Interviewer: The target is a tape measure protein from Acinetobacter, possibly just one domain. Its site is mostly helical, with adjoining loops, and the binder is an antibody Fv.

Target sequence: FTHNATRTDQAQSAMDSLSKSMAKGKIDADAWISIVTGADNVIADMAKTTGKSEAEIRKLGAEGKASLSDLIKTLIATRDENEKLANNMENSVADGFT

Starting design: VH: QVQLQQSGAELVRPGTSVKISCKASGYTFTKYVIGWVKQRPGHGLEWIGDIYLGFRMVNYNEKFKGKATLTADTSSSTAYMQLSSLTSEDSAVYFCATENYGRIYWGQGTTLTVSS VL: DIQMTQSSSSFSVSLGDRTTITCKASEDIYNYLAWFQQKPGNAPRLLISGASNLQTGVPSRFSGSGSGKDYTLSITSLQTEDVATYYCQQRYIDPYTFGGGTKLEIK

In silico complex, binder last:
């Protein structure tokens, strides 16, 4: 929605939001918006992973009720389709997250 | 197809450390998350933590921080859990498990006995 | 942490009967609920994800339901191979806590 955002900026914002969500153990609505904006097909891929409809996933995400575990597992499984986000996340968290 | 093979049973003394292995085969190791679960008789199941191999990232249950350390060696497709400062409370069966697209594959379990 | 309570630790049931196993969360978990079956000496087996999503290869006599904090696993027409301990797990927020388990036995 920003007129001047680039795909790299969107991927960076998504990475920051996911890292913050991992620290909290949950995804809030603002983090969800950033993550799905910076990652291609995340909602469709989560539908495959969870068995929920895309409409339900959008609703849960907008309400801050998306599962962090399901999202991370989805992003791992679809790494090739979300390569920019996955690469930025890997570089950001590689050095000793515990 | 996907298989997780855990290391064998361990009998150890209190105050020592142990490292349990979980070797994956049958698919690309870095496309899976490896989770670890503790089971004691009468205490059910406890989630210990997940290691996210594609992101080189670990998420711990706070209860197990300082007790468990999760690592992996991608060249051997093996995940590890080290348990430190062992007490009788650590005597349990430990499972590794991996999940992709809602399917869960479990290791066979590793029995740890911490003998006084 | 979200506490998961299975109010019954064991049931004795007759073959062919319907039974239900309940699981209560200490706060809303938005249907992020899994059911596992475990037999002695084996690892757990995933039966149901998302509160009601039956896993491939699990017999249709198993079903899951519930919402909010209250969830159930139903087994219609109980078979001998259903003798096991059943655990719920919330998969909404870490730590991903399990219920205490419910053991089914045959009368």
């Amino acid at each position: 929605f920003t007129h001047n955002a680039t795909r790299t900026d969107q991927a960076q914002s998504a990475m920051d939001s996911l890292s913050k969500s991992m620290a909290k153990g949950k995804i809030d609505a603002d983090a969800w918006i950033s993550i799905v904006t910076g990652a291609d097909n995340v909602i469709a891929d989560m539908a495959k992973t969870t068995g929920k409809s895309e409409a339900e996933i959008r609703k849960l995400g907008a309400e801050g009720k998306a599962s962090l575990s399901d999202l991370i597992k989805t992003l791992i499984a679809t790494r090739d389709e979300n390569e920019k986000l996955a690469n930025n996340m890997e570089n950001s968290v590689a050095d000793g997250f515990t | 197809q996907v298989q997780l093979q855990q290391s064998g049973a361990e009998l150890v003394r209190p105050g020592t450390s142990v490292k349990i292995s979980c070797k994956a085969s049958g698919y690309t190791f870095t496309k899976y998350v490896i989770g670890w679960v503790k089971q004691r008789p009468g205490h059910g199941l406890e989630w210990i933590g997940d290691i996210y191999l594609g992101f080189r990232m670990v998420n711990y249950n706070e209860k197990f921080k300082g007790k468990a350390t999760l690592t992996a060696d991608t060249s051997s497709s093996t995940a590890y859990m080290q348990l430190s400062s062992l007490t009788s409370e650590d005597s349990a069966v430990y499972f590794c498990a991996t999940e992709n697209y809602g399917r869960i594959y479990w290791g066979q379990g590793t029995t740890l006995t911490v003998s006084s | 942490d979200i506490q998961m309570t299975q109010s019954s630790s064991s049931f004795s049931v007759s073959l062919g009967d319907r039974t239900t196993i309940t699981c209560k969360a200490s706060e809303d978990i938005y249907n992020y609920l899994a059911w596992f079956q475990q037999k002695p000496g084996n690892a757990p087996r995933l039966l149901i994800s998302g509160a009601s999503n039956l896993q491939t290869g699990v017999p249709s006599r198993f079903s899951g339901s519930g919402s909010g904090k209250d969830y159930t696993l139903s087994i219609t027409s109980l078979q001998t191979e259903d003798v096991a301990t059943y655990y719920c797990q919330q998969r909404y927020i870490d730590p991903y806590t399990f219920g205490g388990g419910t053991k089914l036995e045959i009368k």

Designer: Every structure and binding effect we discuss is predicted, and none is measured. Numbering runs sequentially along each chain. Binder residues are marked VH or VL, and the rest are the target's.

Interviewer: The first candidate changes VL Asn31 to Gln and VL Ile93 to His. What happens?

Designer: The modelled interface deteriorates, so the starting design remains the incumbent, our best so far. VL Asn31 only grazes Lys52, while VL Ile93 rests against Lys26. The candidate cannot be placed reliably on the target, so contacts cannot say which replacement matters.

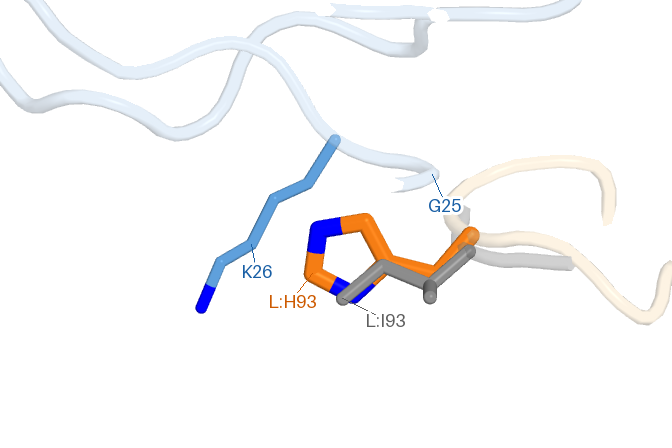
VL Ile93 to His near target Gly25 and Lys26, with the old side chain gray, the new one orange and target residues blue. Throughout, dashed lines are the polar contacts of just the one model drawn; the discussion ignores those that don't recur across predictions.

Interviewer: What about VH Phe55 to Tyr with VH Arg56 to Leu?

Designer: That pair makes the modelled interface deteriorate and is dropped. VH Phe55 lies against hydrophobic Ile72, Ile76, Ala86 and Met89, whereas tyrosine hydrogen-bonds to Asn87 and touches Glu90. Its hydroxyl may draw the ring toward polar neighbours, though VH Leu56 also loses a faint contact with Glu90.

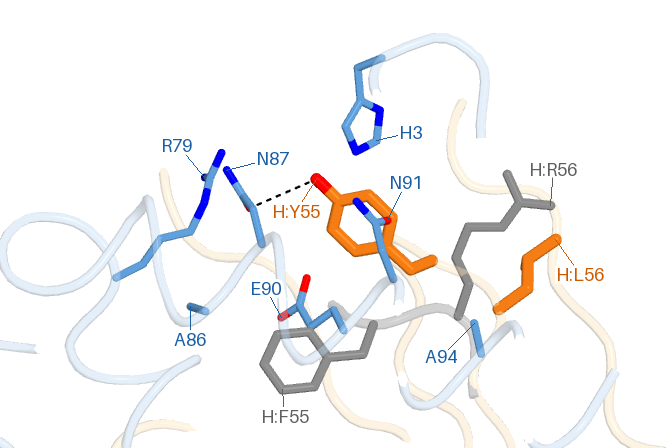
VH Phe55 to Tyr and VH Arg56 to Leu, with target Ala86, Asn87 and Glu90.

Interviewer: And VL Arg91 to Tyr?

Designer: The modelled interface is essentially unchanged, and the incumbent stays. The arginine's backbone hydrogen-bonds to Ser67, and in a shifted pose the tyrosine's bonds to Lys52. Removing a positive charge near Lys73, and gaining contacts through VL Tyr92, may offset losses such as the bond from VH Gly54 to Arg79.

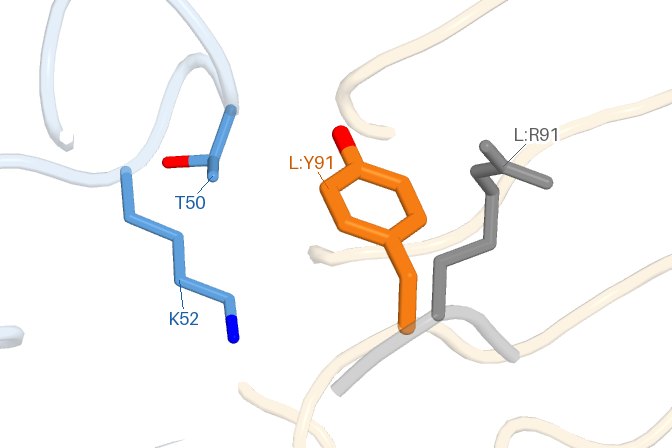
VL Arg91 to Tyr near target Thr50 and Lys52, with the old binder laid onto the new pose.

Interviewer: How does VH Tyr32 to Gly fare?

Designer: The modelled interface improves, making this the incumbent. Either residue only brushes Ile76, but VH Tyr52 gains a hydrogen bond to Ser69 and contact with Lys73. The benefit seems indirect: removing a bulky ring may let the neighbouring loop settle differently.

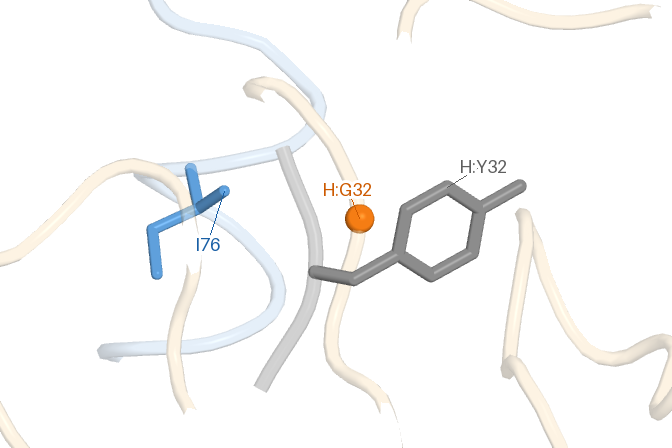
VH Tyr32 to Gly beside target Ile76.

Interviewer: What comes of VH Gly54 to Ile with VH Arg56 to Pro?

Designer: The modelled interface deteriorates sharply, and neither is kept. The backbone of VH Gly54 hydrogen-bonds to Arg79, which isoleucine merely leans against. Proline loses the arginine's light contacts with Glu90 and Ala94. The pose shifts, and VH Phe55 leaves Ile76. Both replacements restrict the backbone, perhaps distorting this loop.

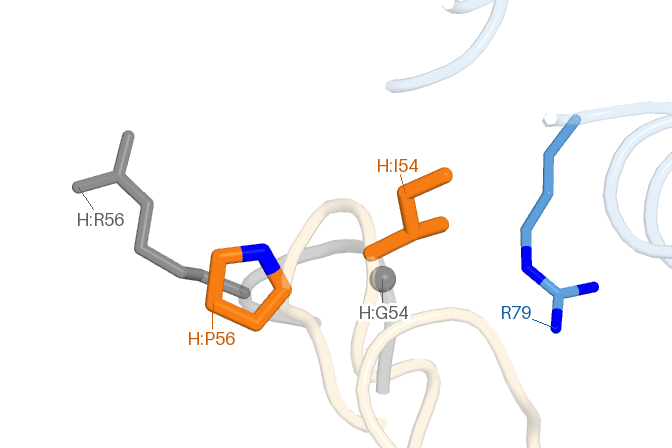
VH Gly54 to Ile and VH Arg56 to Pro near target Arg79, with the old binder laid onto the new pose.

Interviewer: And VL Tyr32 to Phe with VL Tyr92 to Lys?

Designer: Here the modelled interface deteriorates, so the incumbent holds. VL Tyr32 hydrogen-bonds to the backbone of Lys65 and Ser67. Phenylalanine, lacking the hydroxyl, loses those bonds and sits against Lys52 and Glu56. VL Lys92 trades the tyrosine's contacts with Lys26 and Lys65 for Lys52 and Leu60. The lost bonds may matter, but the pose shifts and neither replacement is isolated.

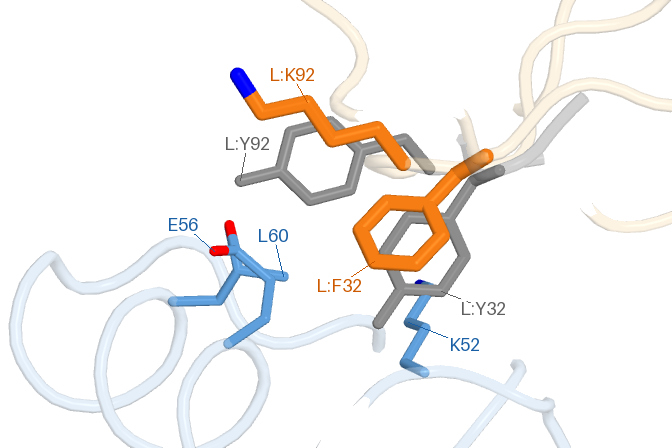
VL Tyr32 to Phe and VL Tyr92 to Lys near target Lys52, Glu56 and Leu60, with the old binder laid onto the new pose.

Interviewer: What does VL Tyr96 to Phe do?

Designer: It leaves the modelled interface much the same and is not adopted. Both rings only skim Ser69, so the hydroxyl appears to contribute little in this pose.

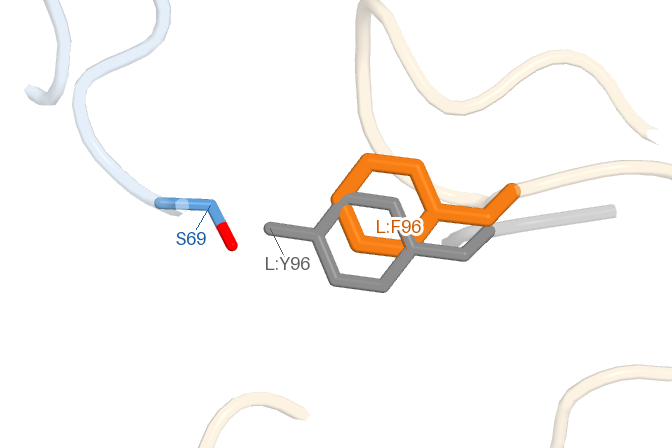
VL Tyr96 to Phe beside target Ser69.

Interviewer: How about VH Tyr101 to Leu with VL Tyr32 to Trp?

Designer: The modelled interface improves greatly, giving a new incumbent. VL Trp32 keeps the tyrosine's contacts with Lys52, Leu60 and Ser67 and adds Met46, Thr50, Ala66 and Asp70. It still hydrogen-bonds to the backbone of Lys65, though no longer to that of Ser67. A broad ring with a donor nitrogen plausibly suits this partly hydrophobic patch. VH Leu101 keeps Ala77 but gives up Lys48 and Thr78.

The pose also shifts, bringing VH Asp50 into a salt bridge with Lys73 and VH Phe55 against Leu18. The credit belongs to the pair.

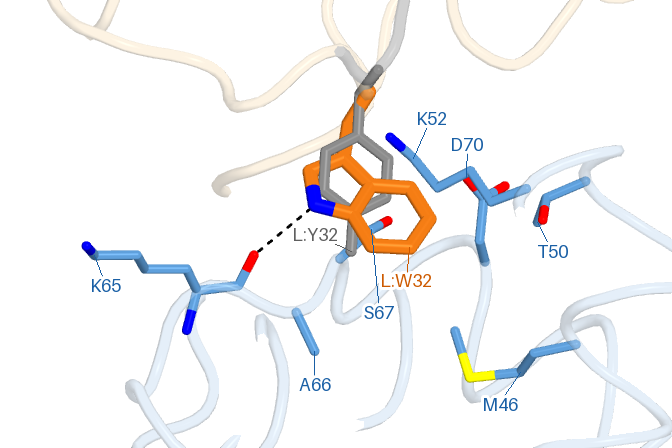
VL Tyr32 to Trp among target Met46, Thr50, Lys52, Lys65 and Asp70.

Interviewer: What follows from VH Arg56 to Met with VL Asp94 to His?

Designer: The modelled interface deteriorates severely, and both are discarded. In the incumbent, VH Arg56 lies against Phe97, and VL Asp94 makes a backbone-to-backbone hydrogen bond with Gly25. No dependable pose emerges for the candidate, leaving the cause unclear.

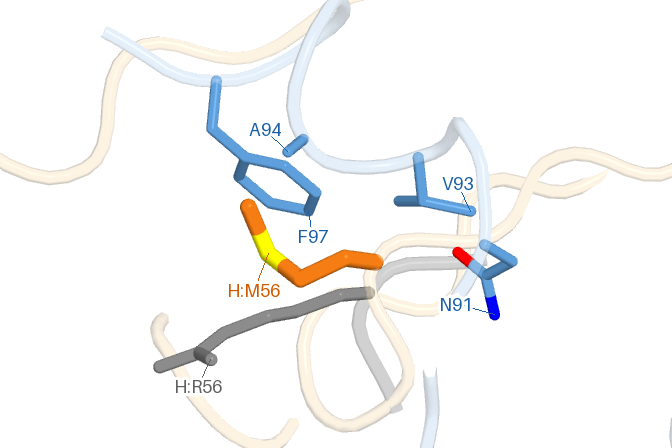
VH Arg56 to Met near target Ala94 and Phe97, with the variant laid onto the earlier pose.

Interviewer: And VH Val33 to Gln with VL Tyr96 to Phe?

Designer: With these the modelled interface improves, and both enter the incumbent. VH Val33 hardly reaches Lys73 or Ile76, while the longer glutamine settles against Lys73. VL Phe96 gives up a hydrogen bond to the backbone of Ser69 but touches both Ser69 and hydrophobic Leu68. VL Arg91 and VL Tyr92 gain backbone bonds to that same stretch. The phenylalanine alone is neutral in the earlier pose, but that does not settle its share here.

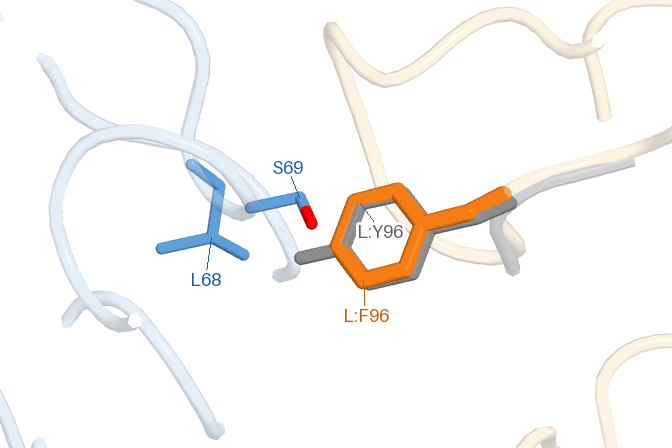
VL Tyr96 to Phe beside target Leu68 and Ser69.

Interviewer: What about VH Val58 to Ser with VH Leu101 to Gly?

Designer: A large deterioration of the modelled interface leaves the incumbent in place. VH Val58 contacts Phe97, whereas serine just grazes Met22. VH Leu101 meets Asp45, Thr49 and Ala77, whereas glycine finds no lasting partner. Losing nonpolar bulk at both positions may explain why the binder takes a different pose.

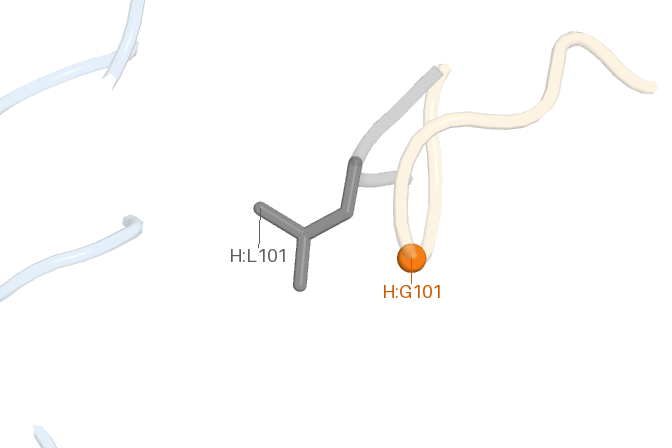
VH Leu101 to Gly, with the old binder laid onto the new pose and no target residue near enough to draw.

Interviewer: How do VH Asp50 to Tyr and VH Tyr52 to Glu fare?

Designer: The modelled interface deteriorates steeply, so neither carries forward. VH Asp50 pairs with the charge of Lys73, and VH Tyr52 lies against Met22, Ile72 and Lys73. The candidate has no trustworthy pose, but the acid and the ring apparently cannot trade places.

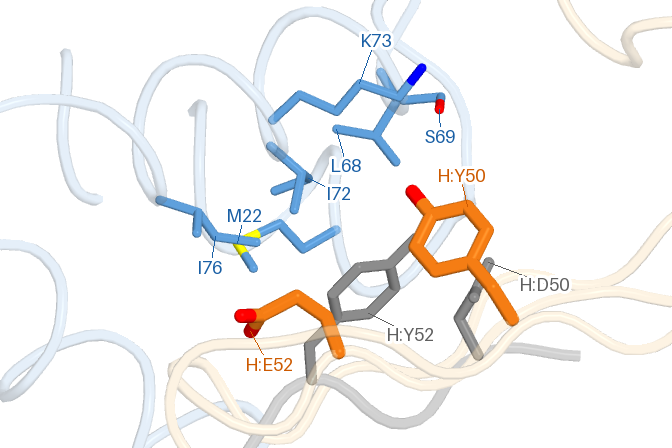
VH Asp50 to Tyr and VH Tyr52 to Glu near target Met22, Ile72 and Lys73.

Interviewer: And VL Arg91 to Thr with VL Tyr92 to Thr?

Designer: Again the modelled interface deteriorates greatly, and the incumbent stands. VL Arg91 forms a salt bridge with Asp70 and backbone bonds to Ser67 and Ser69. VL Tyr92 contacts Lys65 and Ala66, and its backbone bonds to that of Leu68. In a shifted pose, the threonines lose all of these and meet Lys52 and Leu60 instead, suggesting that this loop helps position the binder.

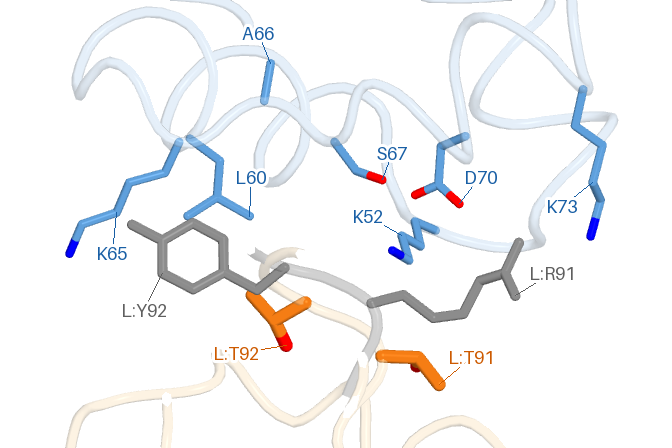
VL Arg91 to Thr and VL Tyr92 to Thr, with target Lys52, Leu60, Lys65 and Asp70.

Interviewer: What happens with VL Phe96 to Asp?

Designer: The modelled interface deteriorates drastically, so phenylalanine stays. Its ring rests on Leu68 and Ser69, while the aspartate candidate yields no reliable placement. Since both tyrosine and phenylalanine are tolerated, a small charged group is probably a poor substitute for a ring here.

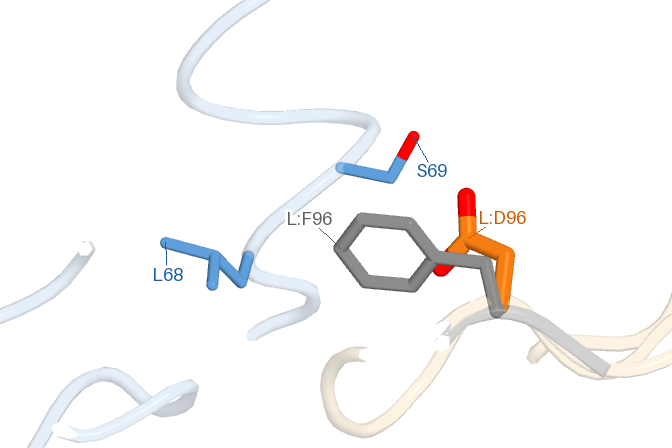
VL Phe96 to Asp near target Leu68 and Ser69, with the variant laid onto the earlier pose.

Interviewer: And VL Arg91 to Thr by itself?

Designer: Even alone, it makes the modelled interface deteriorate sharply and is rejected. Threonine keeps the backbone bond to Ser67 but loses the one to Ser69, and the salt bridge with Asp70 becomes a hydrogen bond. VH Gln33 and VH Asp50 also lose their hold on Lys73. Tyrosine is tolerated here in the starting design, which lacks the Asp70 bridge, so arginine's value probably depends on the pose.

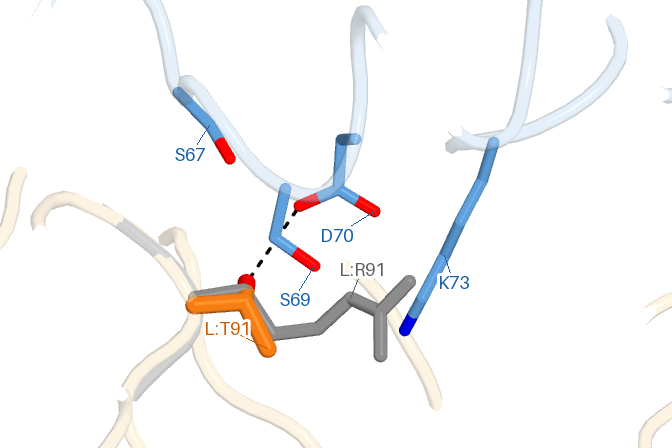
VL Arg91 to Thr with target Ser67, Ser69, Asp70 and Lys73.

Interviewer: Which design is best overall?

Designer: The one carrying VH Tyr32 to Gly, VH Val33 to Gln, VH Tyr101 to Leu, VL Tyr32 to Trp and VL Tyr96 to Phe. Its modelled interface improves greatly on the start and is confidently predicted.

Its sequence: VH: QVQLQQSGAELVRPGTSVKISCKASGYTFTKGQIGWVKQRPGHGLEWIGDIYLGFRMVNYNEKFKGKATLTADTSSSTAYMQLSSLTSEDSAVYFCATENLGRIYWGQGTTLTVSS VL: DIQMTQSSSSFSVSLGDRTTITCKASEDIYNWLAWFQQKPGNAPRLLISGASNLQTGVPSRFSGSGSGKDYTLSITSLQTEDVATYYCQQRYIDPFTFGGGTKLEIK

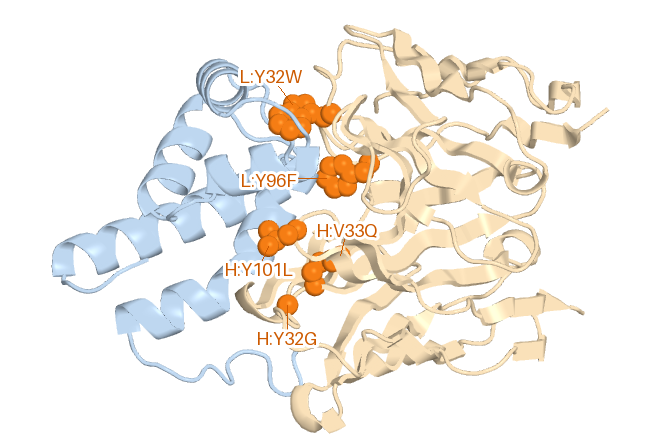
The whole final complex, with the target pale blue, the binder pale orange and the side chains that differ from the start as orange spheres.

Interviewer: What does this target want from a binder?

Designer: The predictions favor complementary charges along one helix: VH Asp50 and VH Glu99 at Lys73, with VH Gln33 alongside, and VL Arg91 at Asp70. Around these they favor aromatic rings, with VL Trp32 by Met46 and Leu60, VL Phe96 on Leu68, VH Tyr52 on Met22 and Ile72, and VH Phe55 among Leu18, Leu75 and Ile76. They also favor glycine at VH positions 32 and 54 and moderate nonpolar bulk at VH positions 58 and 101, although many of these preferences rest on paired replacements.

In the final pose, they argue against threonine at VL position 91, aspartate at VL position 96, and exchanging the acid and ring at VH positions 50 and 52. From the earlier poses, they also caution against stiffening the loop around VH Phe55.